The target is a DUF538 domain-containing protein from the flowering-plant group Pentapetalae. Its binding site is a patch of strands and loops where hydrophobic side chains lie beside an accessible stretch of backbone. The binder is a mostly helical minibinder of 87 residues.

Target sequence: MAASTFSLPLLFLTLFFQTHLSFSTIDPTIDHIRPLSSSTSDLYDLLPKYGLPKGIVPDNVKSYTLSSNRDFTVELESTCYVHFDDQLVYYEKNIKGKLSYGAVHDASGIQAKKLFLWLPVTGIEVDESSGMVEFFVGALSKKLPAKEFEEIPVCKSKAVFRADLVSSM

Starting binder sequence: MTREEILKAFFGDDSSLSDEEKYEKMEKFVKFILGDGSSVKYTENSNDPSDALMYFFEVGEKQGLSADETLEKLKDDPGFYEIFLNN

Folding the sequences together gives this model.
């Protein structure tokens, strides 16, 4: 008697509710609950608080983390090609480093084209007294005016970037 | 190419260059690679003038270039002659 009326309809109902409820992972209430992120650029507010220009990361940030020991990660929506003046830069999808006031140490995920090589950016240091940012490529460094990094650079895909190179030739 | 061969190609056949002259050529090389406002960060543990040169070849190796290929690509650049051939 009890076994014949049992469970099958309940299992389908629970599966239906489970799949319907899991749609809430795109929950619009997250936006409502987090009006603080209405600045839309928590990372771009964070970097200046650390004395760093916000333009060192491109405009396609998906997420970032900063741990209590200042391990810093940035996840981009995609890999990214950027021109800073005549300097070609490539951003990997995941950017890492250790954040301190005026510096990013042990950096990875950023590469600068120099001649025929992509040189990894291993550190960034700001000199507030001179208005310069020093970029480290291993034991080598180059200073650039901090004003070149005041604006958030527009991320270009590989395809768009190749098109721009051809048109500038 | 060995380290010795790379150093000979960069500092020339005359190994009598002073340390000051080697540092000057390395500064010109780094400016050739990185442009104006560039420098080498010598540390307490690393002050060999050739370290920046070796680093560039190491990066090339990680990107699939042999030392010979890296040197050939440098030689194809007109600025390289000013560093290596005007000695």
């Amino acid at each position: 008697m009890a076994a014949s009326t049992f469970s099958l309809p309940l299992l389908f109902l629970t599966l239906f509710f489970q799949t319907h409820l899991s749609f809430s992972t795109i929950d619009p209430t997250i936006d409502h609950i987090r009006p603080l992120s209405s600045s839309t650029s928590d990372l771009y507010d964070l970097l200046p608080k650390y004395g760093l220009p916000k333009g060192i990361v491109p405009d396609n940030v998906k997420s970032y983390t900063l741990s209590s020991n200042r391990d810093f990660t940035v996840e981009l929506e995609s890999t990214c090609y950027v021109h800073f003046d005549d300097q070609l830069v490539y951003y990997e999808k995941n950017i890492k480093g250790k954040l301190s006031y005026g510096a990013v140490h042990d950096a990875s995920g950023i590469q600068a084209k120099k001649l025929f090589l992509w040189l990894p950016v291993t550190g960034i240091e700001v000199d507030e007294s001179s208005g310069m940012v020093e970029f480290f490529v291993g034991a080598l460094s180059k200073k650039l005016p901090a004003k070149e990094f005041e604006e958030i650079p527009v991320c270009k895909s590989k395809a768009v970037f190749r098109a721009d190179l051809v048109s500038s030739m | 190419m060995t380290r010795e061969e790379i150093l000979k190609a960069f500092f020339g056949d005359d190994s009598s260059l002073s340390d000051e002259e080697k540092y000057e050529k390395m500064e010109k090389f780094v400016k050739f690679i990185l442009g104006d406002g560039s420098s080498v960060k010598y540390t307490e543990n690393s002050n060999d003038p050739s370290d920046a040169l070796m680093y560039f070849f190491e990066v090339g190796e990680k990107q699939g270039l042999s030392a010979d290929e890296t040197l050939e690509k440098l030689k194809d650049d007109p600025g390289f002659y000013e560093i290596f051939l005007n000695n």

One part of the site runs from Lys114 to Pro120 and meets the binder's helices. The other runs from Glu134 to Lys143 and pairs with a short binder strand and its flanking loops. Edited residues always belong to the binder, and residues numbered above 100 to the target. All structures and binding outcomes here are computed predictions, with nothing measured.

The first variant combines Val40→Phe, Lys41→Tyr, Val59→Gln and Leu74→Met. Val40, on the binder's strand, rests against Leu140, and Lys41 forms a salt bridge with Glu134. On the helices, Val59 touches Leu117, Leu119 and Pro120, and Leu74 touches Phe116. Predicted target engagement is greatly reduced relative to the starting design. No reliable bound structure emerges, and the loss cannot be assigned to any one edit.

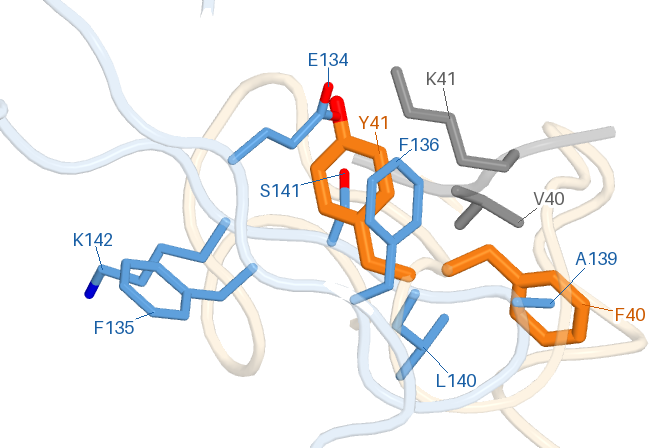
Lys41→Tyr and Val40→Phe are overlaid on the earlier pose near Glu134, Phe136 and Leu140, with old side chains gray, new ones orange and target residues blue. Here and below, any dashes link polar atoms that lie close in one sampled model; only those that persist from model to model count as bonds in the text.

Lys41→His changes the loop residue just after the strand. Besides pairing with Glu134, the lysine lies against Phe136 and Ser141 and bonds backbone to backbone with Ala139. Predicted affinity is compromised. Histidine keeps these partners and hydrogen-bonds to Glu134 and Ser141, but the salt bridge is gone. In this setting, a mostly neutral ring may be a poorer partner for the carboxylate.

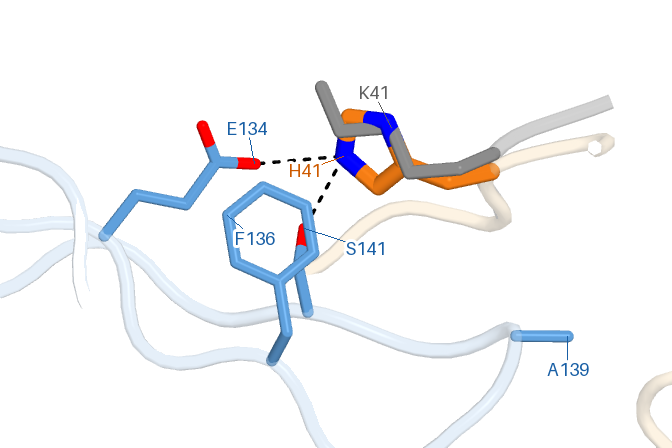
Lys41→His is shown with target Glu134, Phe136, Ala139 and Ser141.

Tyr55→Trp enlarges an aromatic residue of the third helix that touches Val137 and Gly138. With tryptophan in place, predicted binding rises, and this becomes the best design so far. The indole retains those neighbors and also reaches Leu119, Pro120 and Leu140. Elsewhere, binder Ile33 gains contact with Lys114 while Val59 loses Leu117. The larger ring probably helps by spanning the hydrophobic surface between the two parts of the site.

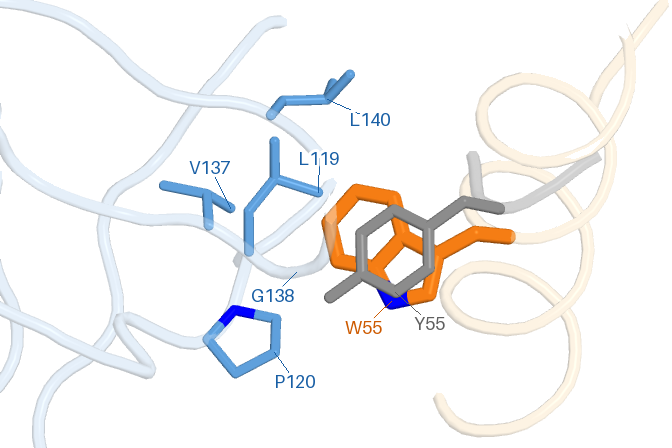
Tyr55→Trp is shown among target Leu119, Pro120, Val137, Gly138 and Leu140.

Lys41→His is next made in the Trp55 design, again replacing the partner of Glu134. The verdict on predicted binding is strongly unfavorable. The binder cannot be placed with confidence, so contacts do not explain why the same edit costs more here.

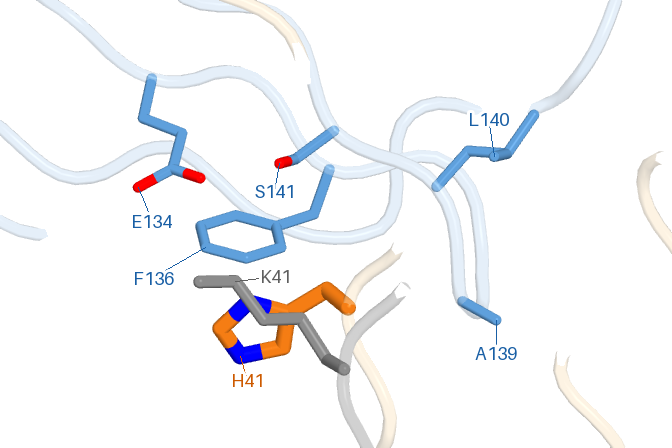
Lys41→His in the Trp55 design is shown near target Glu134, Phe136 and Ser141.

Gly37→Glu, Val40→Leu, Gln63→Trp and Thr70→Phe come together. Gly37 bonds backbone to backbone with Lys143, Val40 touches Leu140, Gln63 hydrogen-bonds to the backbone of Trp118, and Thr70 touches Phe116. Introduced into this binder, the set severely impairs predicted binding. No dependable complex results. Every replacement is larger or differently branched, so crowding is plausible, though its location is unknown.

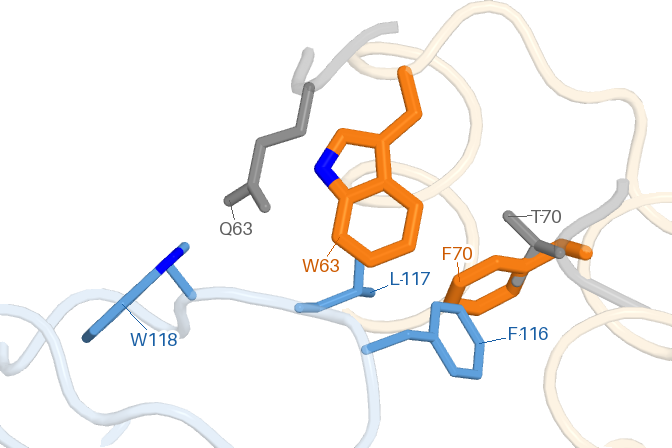
Gln63→Trp and Thr70→Phe are overlaid on the earlier pose beside target Phe116, Leu117 and Trp118.

Another variant joins Phe32→Tyr, Trp55→Tyr, Gln63→Val and Leu65→Trp. Phe32 touches Leu115, Trp55 spans the site, Gln63 meets Leu117 and Trp118, and Leu65 lies against Phe116. Modelled engagement is far below that of the best design so far, and the bound arrangement is uncertain. Giving up the indole probably contributes, but the other edits are not separated from it.

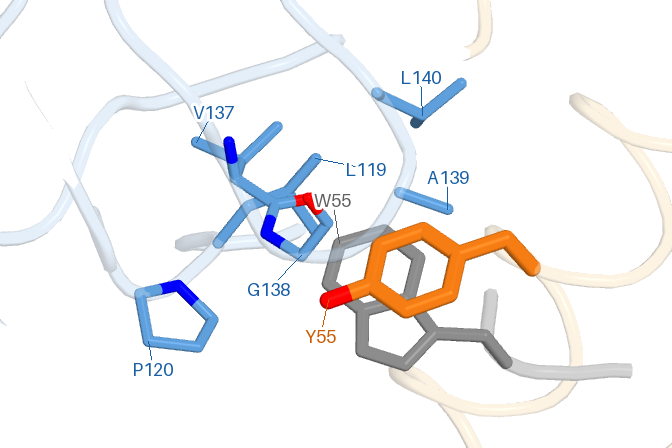
Trp55→Tyr is shown with target Leu119, Pro120, Val137 and Leu140.

Phe32→Ala, Ser39→Thr, Lys41→Tyr and Leu53→Ile follow. Phe32 covers Leu115, Ser39 hydrogen-bonds to Ser141 and Lys41 pairs with Glu134, while Leu53 has no lasting contact with the target. Expected affinity is badly compromised. Without a trustworthy structure, lost packing on Leu115 cannot be distinguished from a disturbance along the strand.

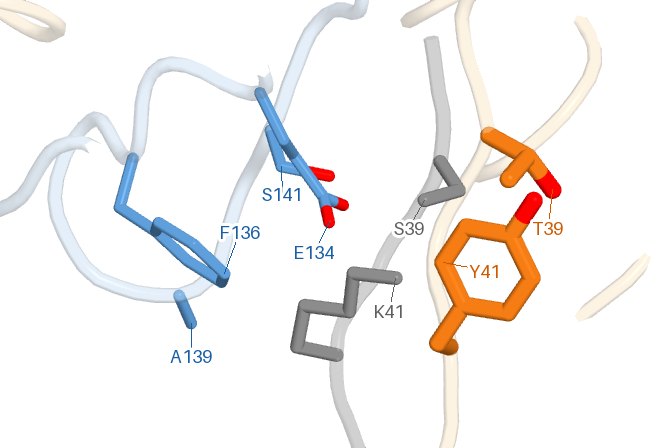
Lys41→Tyr and Ser39→Thr are overlaid on the earlier pose near target Glu134, Phe136 and Ser141.

Lys73→Leu replaces a residue of the fourth helix that leans on Phe116. With leucine in place, predicted binding stays about level, and the edit is not kept. Leucine also touches Phe116, while binder Trp55 loses contact with Leu119. The lysine's hydrocarbon stem may already supply what the target's ring needs, with its charge mattering little.

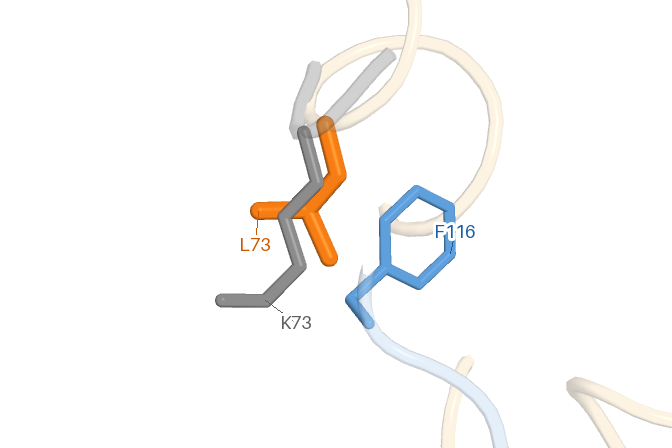
Lys73→Leu is shown beside target Phe116.

Ile33→Val shortens a side chain of the second helix that touches Lys114 and Leu115. Its computed effect on binding is unfavorable. Valine keeps Leu115 but no longer reaches Lys114, although binder Val59 regains Leu117. The smaller side chain probably covers this edge of the site less well.

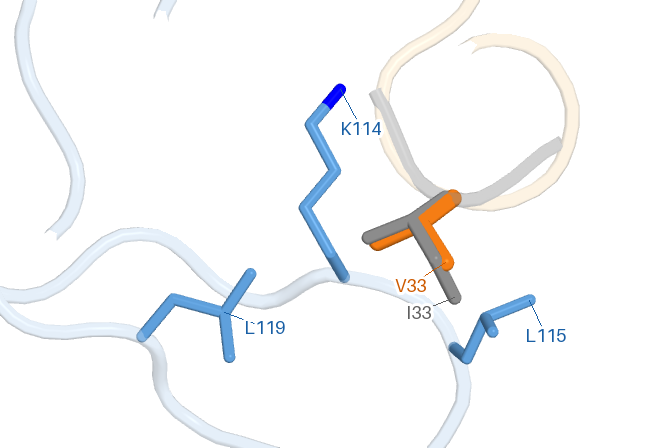
Ile33→Val is shown with target Lys114, Leu115 and Leu119.

Ile33→Val is then combined with Ser39→Asp, Val40→Ile and Lys41→Asn, which alter the residues facing Ser141, Leu140 and Glu134, respectively. Together the edits sharply impair predicted binding. No convincing placement is found. Removing a positive charge and adding a negative one near Glu134 could contribute, on top of the shortened residue 33.

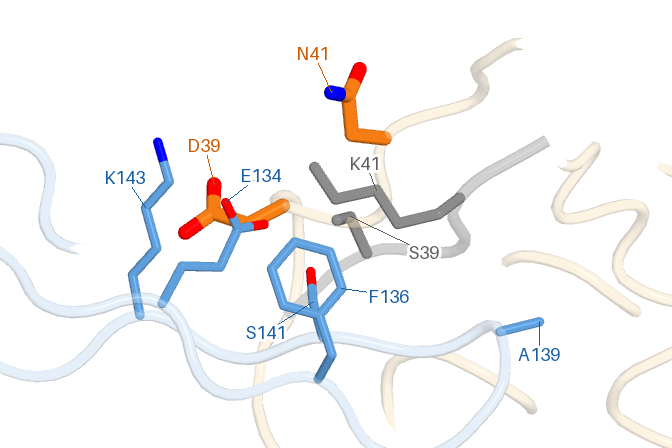
Lys41→Asn and Ser39→Asp are overlaid on the earlier pose near target Glu134, Ser141 and Lys143.

Ser38→Leu changes a strand residue that only grazes Ser141 and Lys142. Predicted engagement is greatly reduced relative to the best design so far. Leucine finds no stable partner. Binder Lys41 loses its backbone bond to Ala139 and its packing on Ser141, and Leu34 loses Lys114, while Phe56 and Val59 pick up Leu115 and Leu117. The pattern suggests that the binder shifts and its strand pairing loosens, so even a residue with little direct contact can matter.

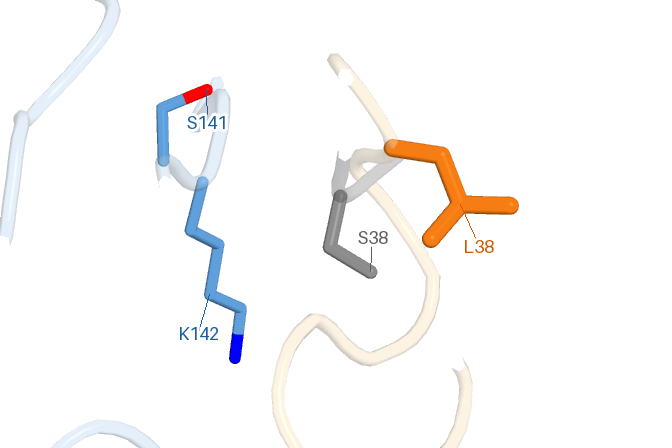
Ser38→Leu is shown near target Ser141 and Lys142.

Asp36→Glu lengthens an acidic loop residue in marginal contact with Lys142. Predicted affinity is essentially unaltered, and aspartate stays. Glutamate brushes Lys142 just as lightly, as might be expected when a peripheral side chain keeps its charge.

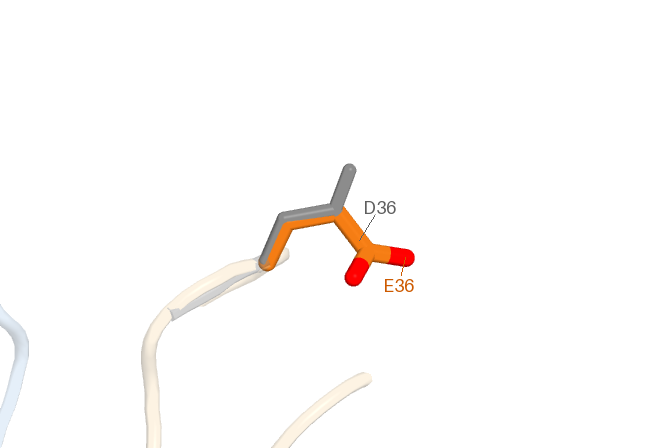
Asp36→Glu is shown with no target residue close enough to draw.

Leu34→Gln puts an amide on the second helix, where leucine nestles against Lys114, Leu140, Ser141 and Lys142 and its backbone bonds to Lys142. With glutamine in place, modelled binding falls steeply. The complex is too uncertain to read, but burying a polar group against Leu140 without a hydrogen-bond partner is a likely cost.

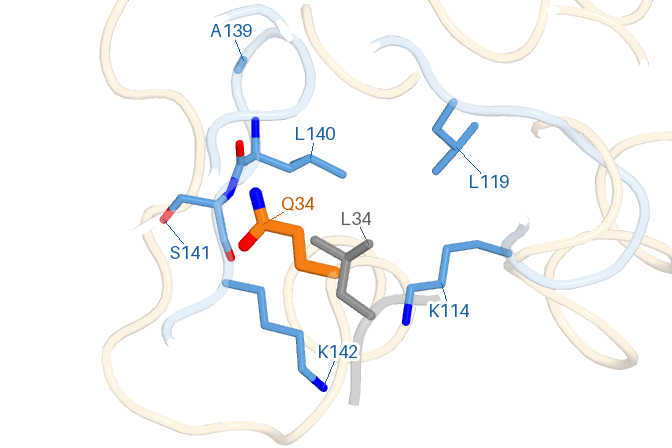
Leu34→Gln is overlaid on the earlier pose among target Lys114, Leu119, Leu140 and Lys142.

Ser39→Ile, Leu65→Val, Thr70→Ile and Lys73→Met are made together. Ser39 bonds to Ser141, and the other residues surround Phe116. The verdict on predicted binding is strongly unfavorable. No reliable pose remains to show whether the strand or the pocket around Phe116 is responsible.

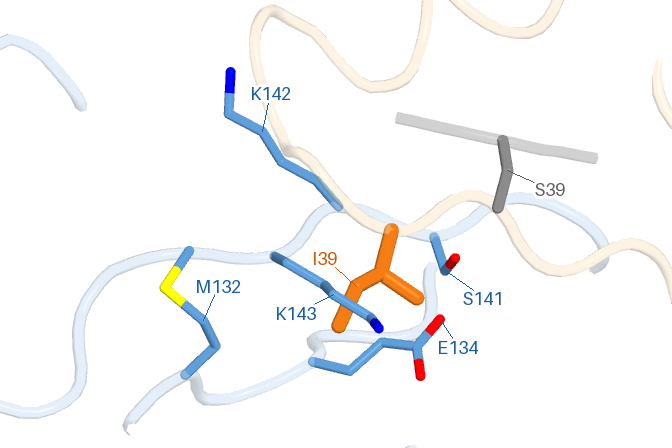
Ser39→Ile is overlaid on the earlier pose near target Met132, Glu134, Ser141 and Lys143.

Ser39→Arg alone replaces the small strand residue that bonds to Ser141 through both backbone and side chain. In this binder, it severely impairs expected binding. The new contacts cannot be established. A long cation may fit poorly beside the paired strands, particularly near the target's Lys142 and Lys143.

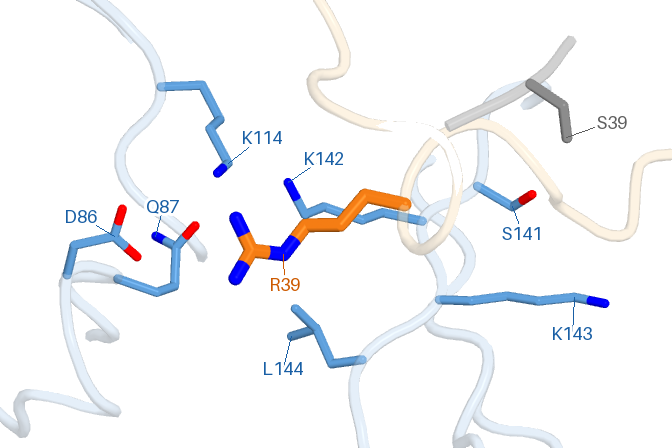
Ser39→Arg is overlaid on the earlier pose near target Asp86, Ser141, Lys142 and Lys143.

Lys41→Tyr is now made by itself, replacing the side chain that pairs with Glu134 and lies across Phe136. Computed engagement is far below that of the best design so far, with no well-defined complex. A bulky, neutral phenol may suit this position poorly. The edit could therefore account for much of the loss in the earlier combinations containing it.

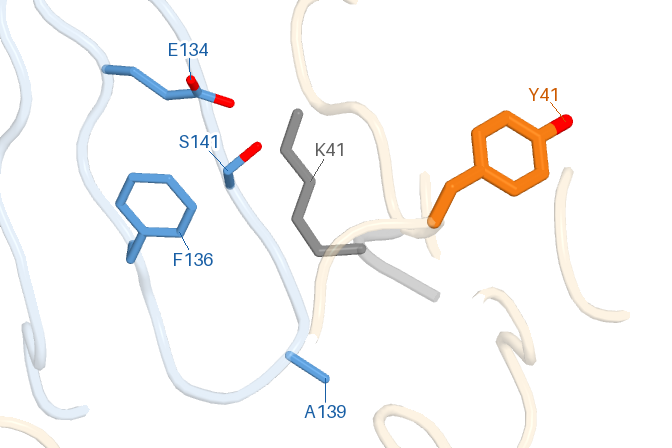
Lys41→Tyr is overlaid on the earlier pose beside target Glu134, Phe136, Ala139 and Ser141.

Val40→Ile, Lys41→His, Lys73→Ala and Asp77→Ile form the next variant. Val40 touches Leu140, Lys41 pairs with Glu134, Lys73 leans on Phe116, and Asp77, in a loop, scarcely reaches Leu115. Predicted affinity is improved, and all four edits enter the best design so far.

Ile40 keeps Leu140, Ala73 keeps Phe116, and Ile77 packs against both Leu115 and Phe116. His41 hydrogen-bonds to Glu134 and Ser141, touches Phe136 and preserves the backbone bond to Ala139. Elsewhere, binder Leu34 gains Val137 and Val59 regains Leu117, while Ser39 loses its side-chain bond to Ser141 and Phe56 loses Leu119. Exchanging a carboxylate for hydrocarbon beside a hydrophobic loop is an attractive explanation, but no variant isolates it. His41 lowers predicted binding both times it is tried alone, so its effect is apparently changed or outweighed by the accompanying edits.

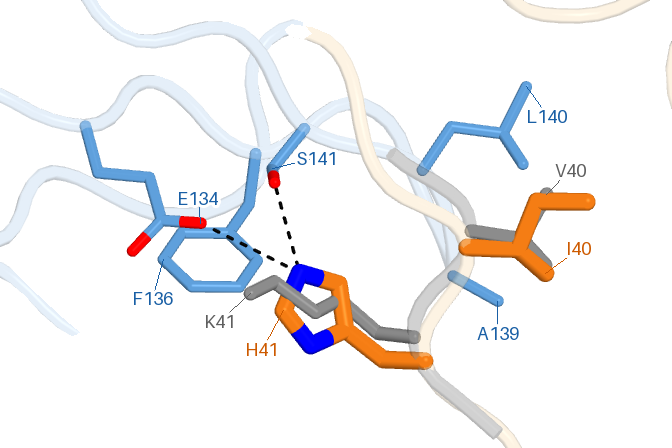
Lys41→His and Val40→Ile are shown with target Glu134, Phe136, Leu140 and Ser141.

Phe32→His, Leu34→Phe, Trp55→Tyr and Thr70→Ile are made on this new background. Phe32 touches Leu115, Leu34 and Trp55 share Val137 and Leu140, and Thr70 touches Phe116. With these edits in place, predicted binding falls steeply. His32 has no steady contact, and Tyr55 reaches only Val137 and Gly138. Phe34 keeps Lys114 and Leu140 and gains Leu119, but loses Val137 and Ser141. Ile70 touches Phe116, while binder Ile77 loses it. Poorer hydrophobic coverage may be the cause, though the share of each edit is unknown.

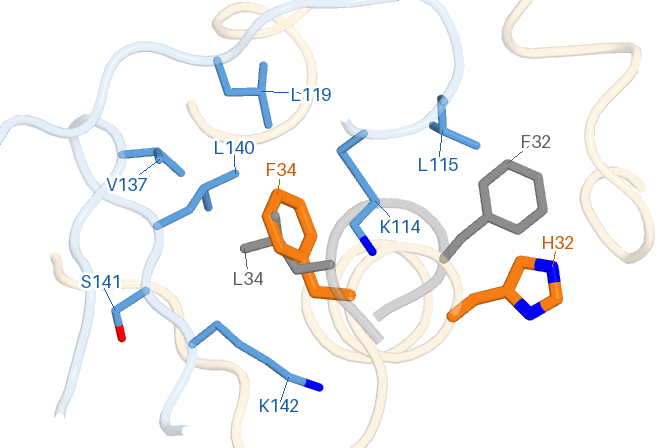
Leu34→Phe and Phe32→His are shown with target Lys114, Leu115, Leu119, Val137 and Leu140.

The best design overall carries Val40→Ile, Lys41→His, Tyr55→Trp, Lys73→Ala and Asp77→Ile. It is predicted to bind better than the starting design, and its interface is modelled with confidence.

Final binder sequence: MTREEILKAFFGDDSSLSDEEKYEKMEKFVKFILGDGSSIHYTENSNDPSDALMWFFEVGEKQGLSADETLEALKDIPGFYEIFLNN

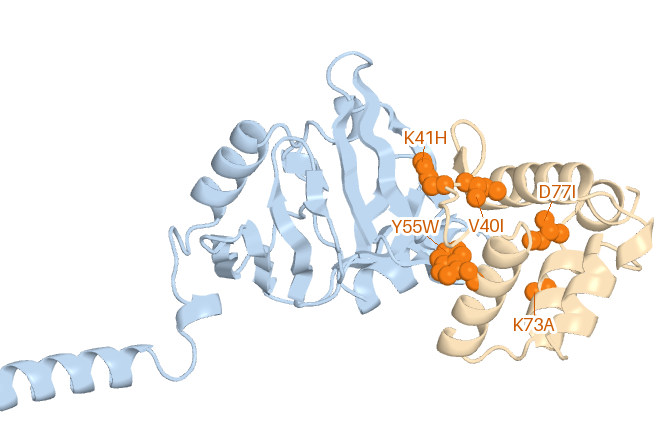
The whole final complex is shown with the target pale blue, the binder pale orange and the side chains that differ from the start as orange spheres.

Against this target, the predictions favor a binder that combines backbone pairing with broad hydrophobic cover. At the center, they favor tryptophan over tyrosine at binder position 55, reaching from Leu119 and Pro120 to Val137 and Leu140. This is the only gain traced to a single edit. Beside it, they favor a nonpolar leucine at 34 over a polar amide, and isoleucine over valine at 33.

The target's Leu115 and Phe116 loop is enclosed by binder Phe32, Phe56, Leu65, Thr70, Ala73, Leu74 and Ile77, a largely nonpolar lining. Position 73 appears tolerant, while the support for Ile77 comes only from a combined variant.

Along the target's strand, the backbones of binder residues 37, 39 and 41 bond to Lys143, Ser141 and Ala139. Here the predictions favor keeping the small Gly37, Ser38 and Ser39, with valine or isoleucine at 40 against Leu140. At 41 they favor a side chain that can bond to Glu134: lysine, or histidine in the company of the other final edits. They argue against leucine at 38, arginine at 39 and tyrosine at 41, each of which alone causes a large loss of predicted binding.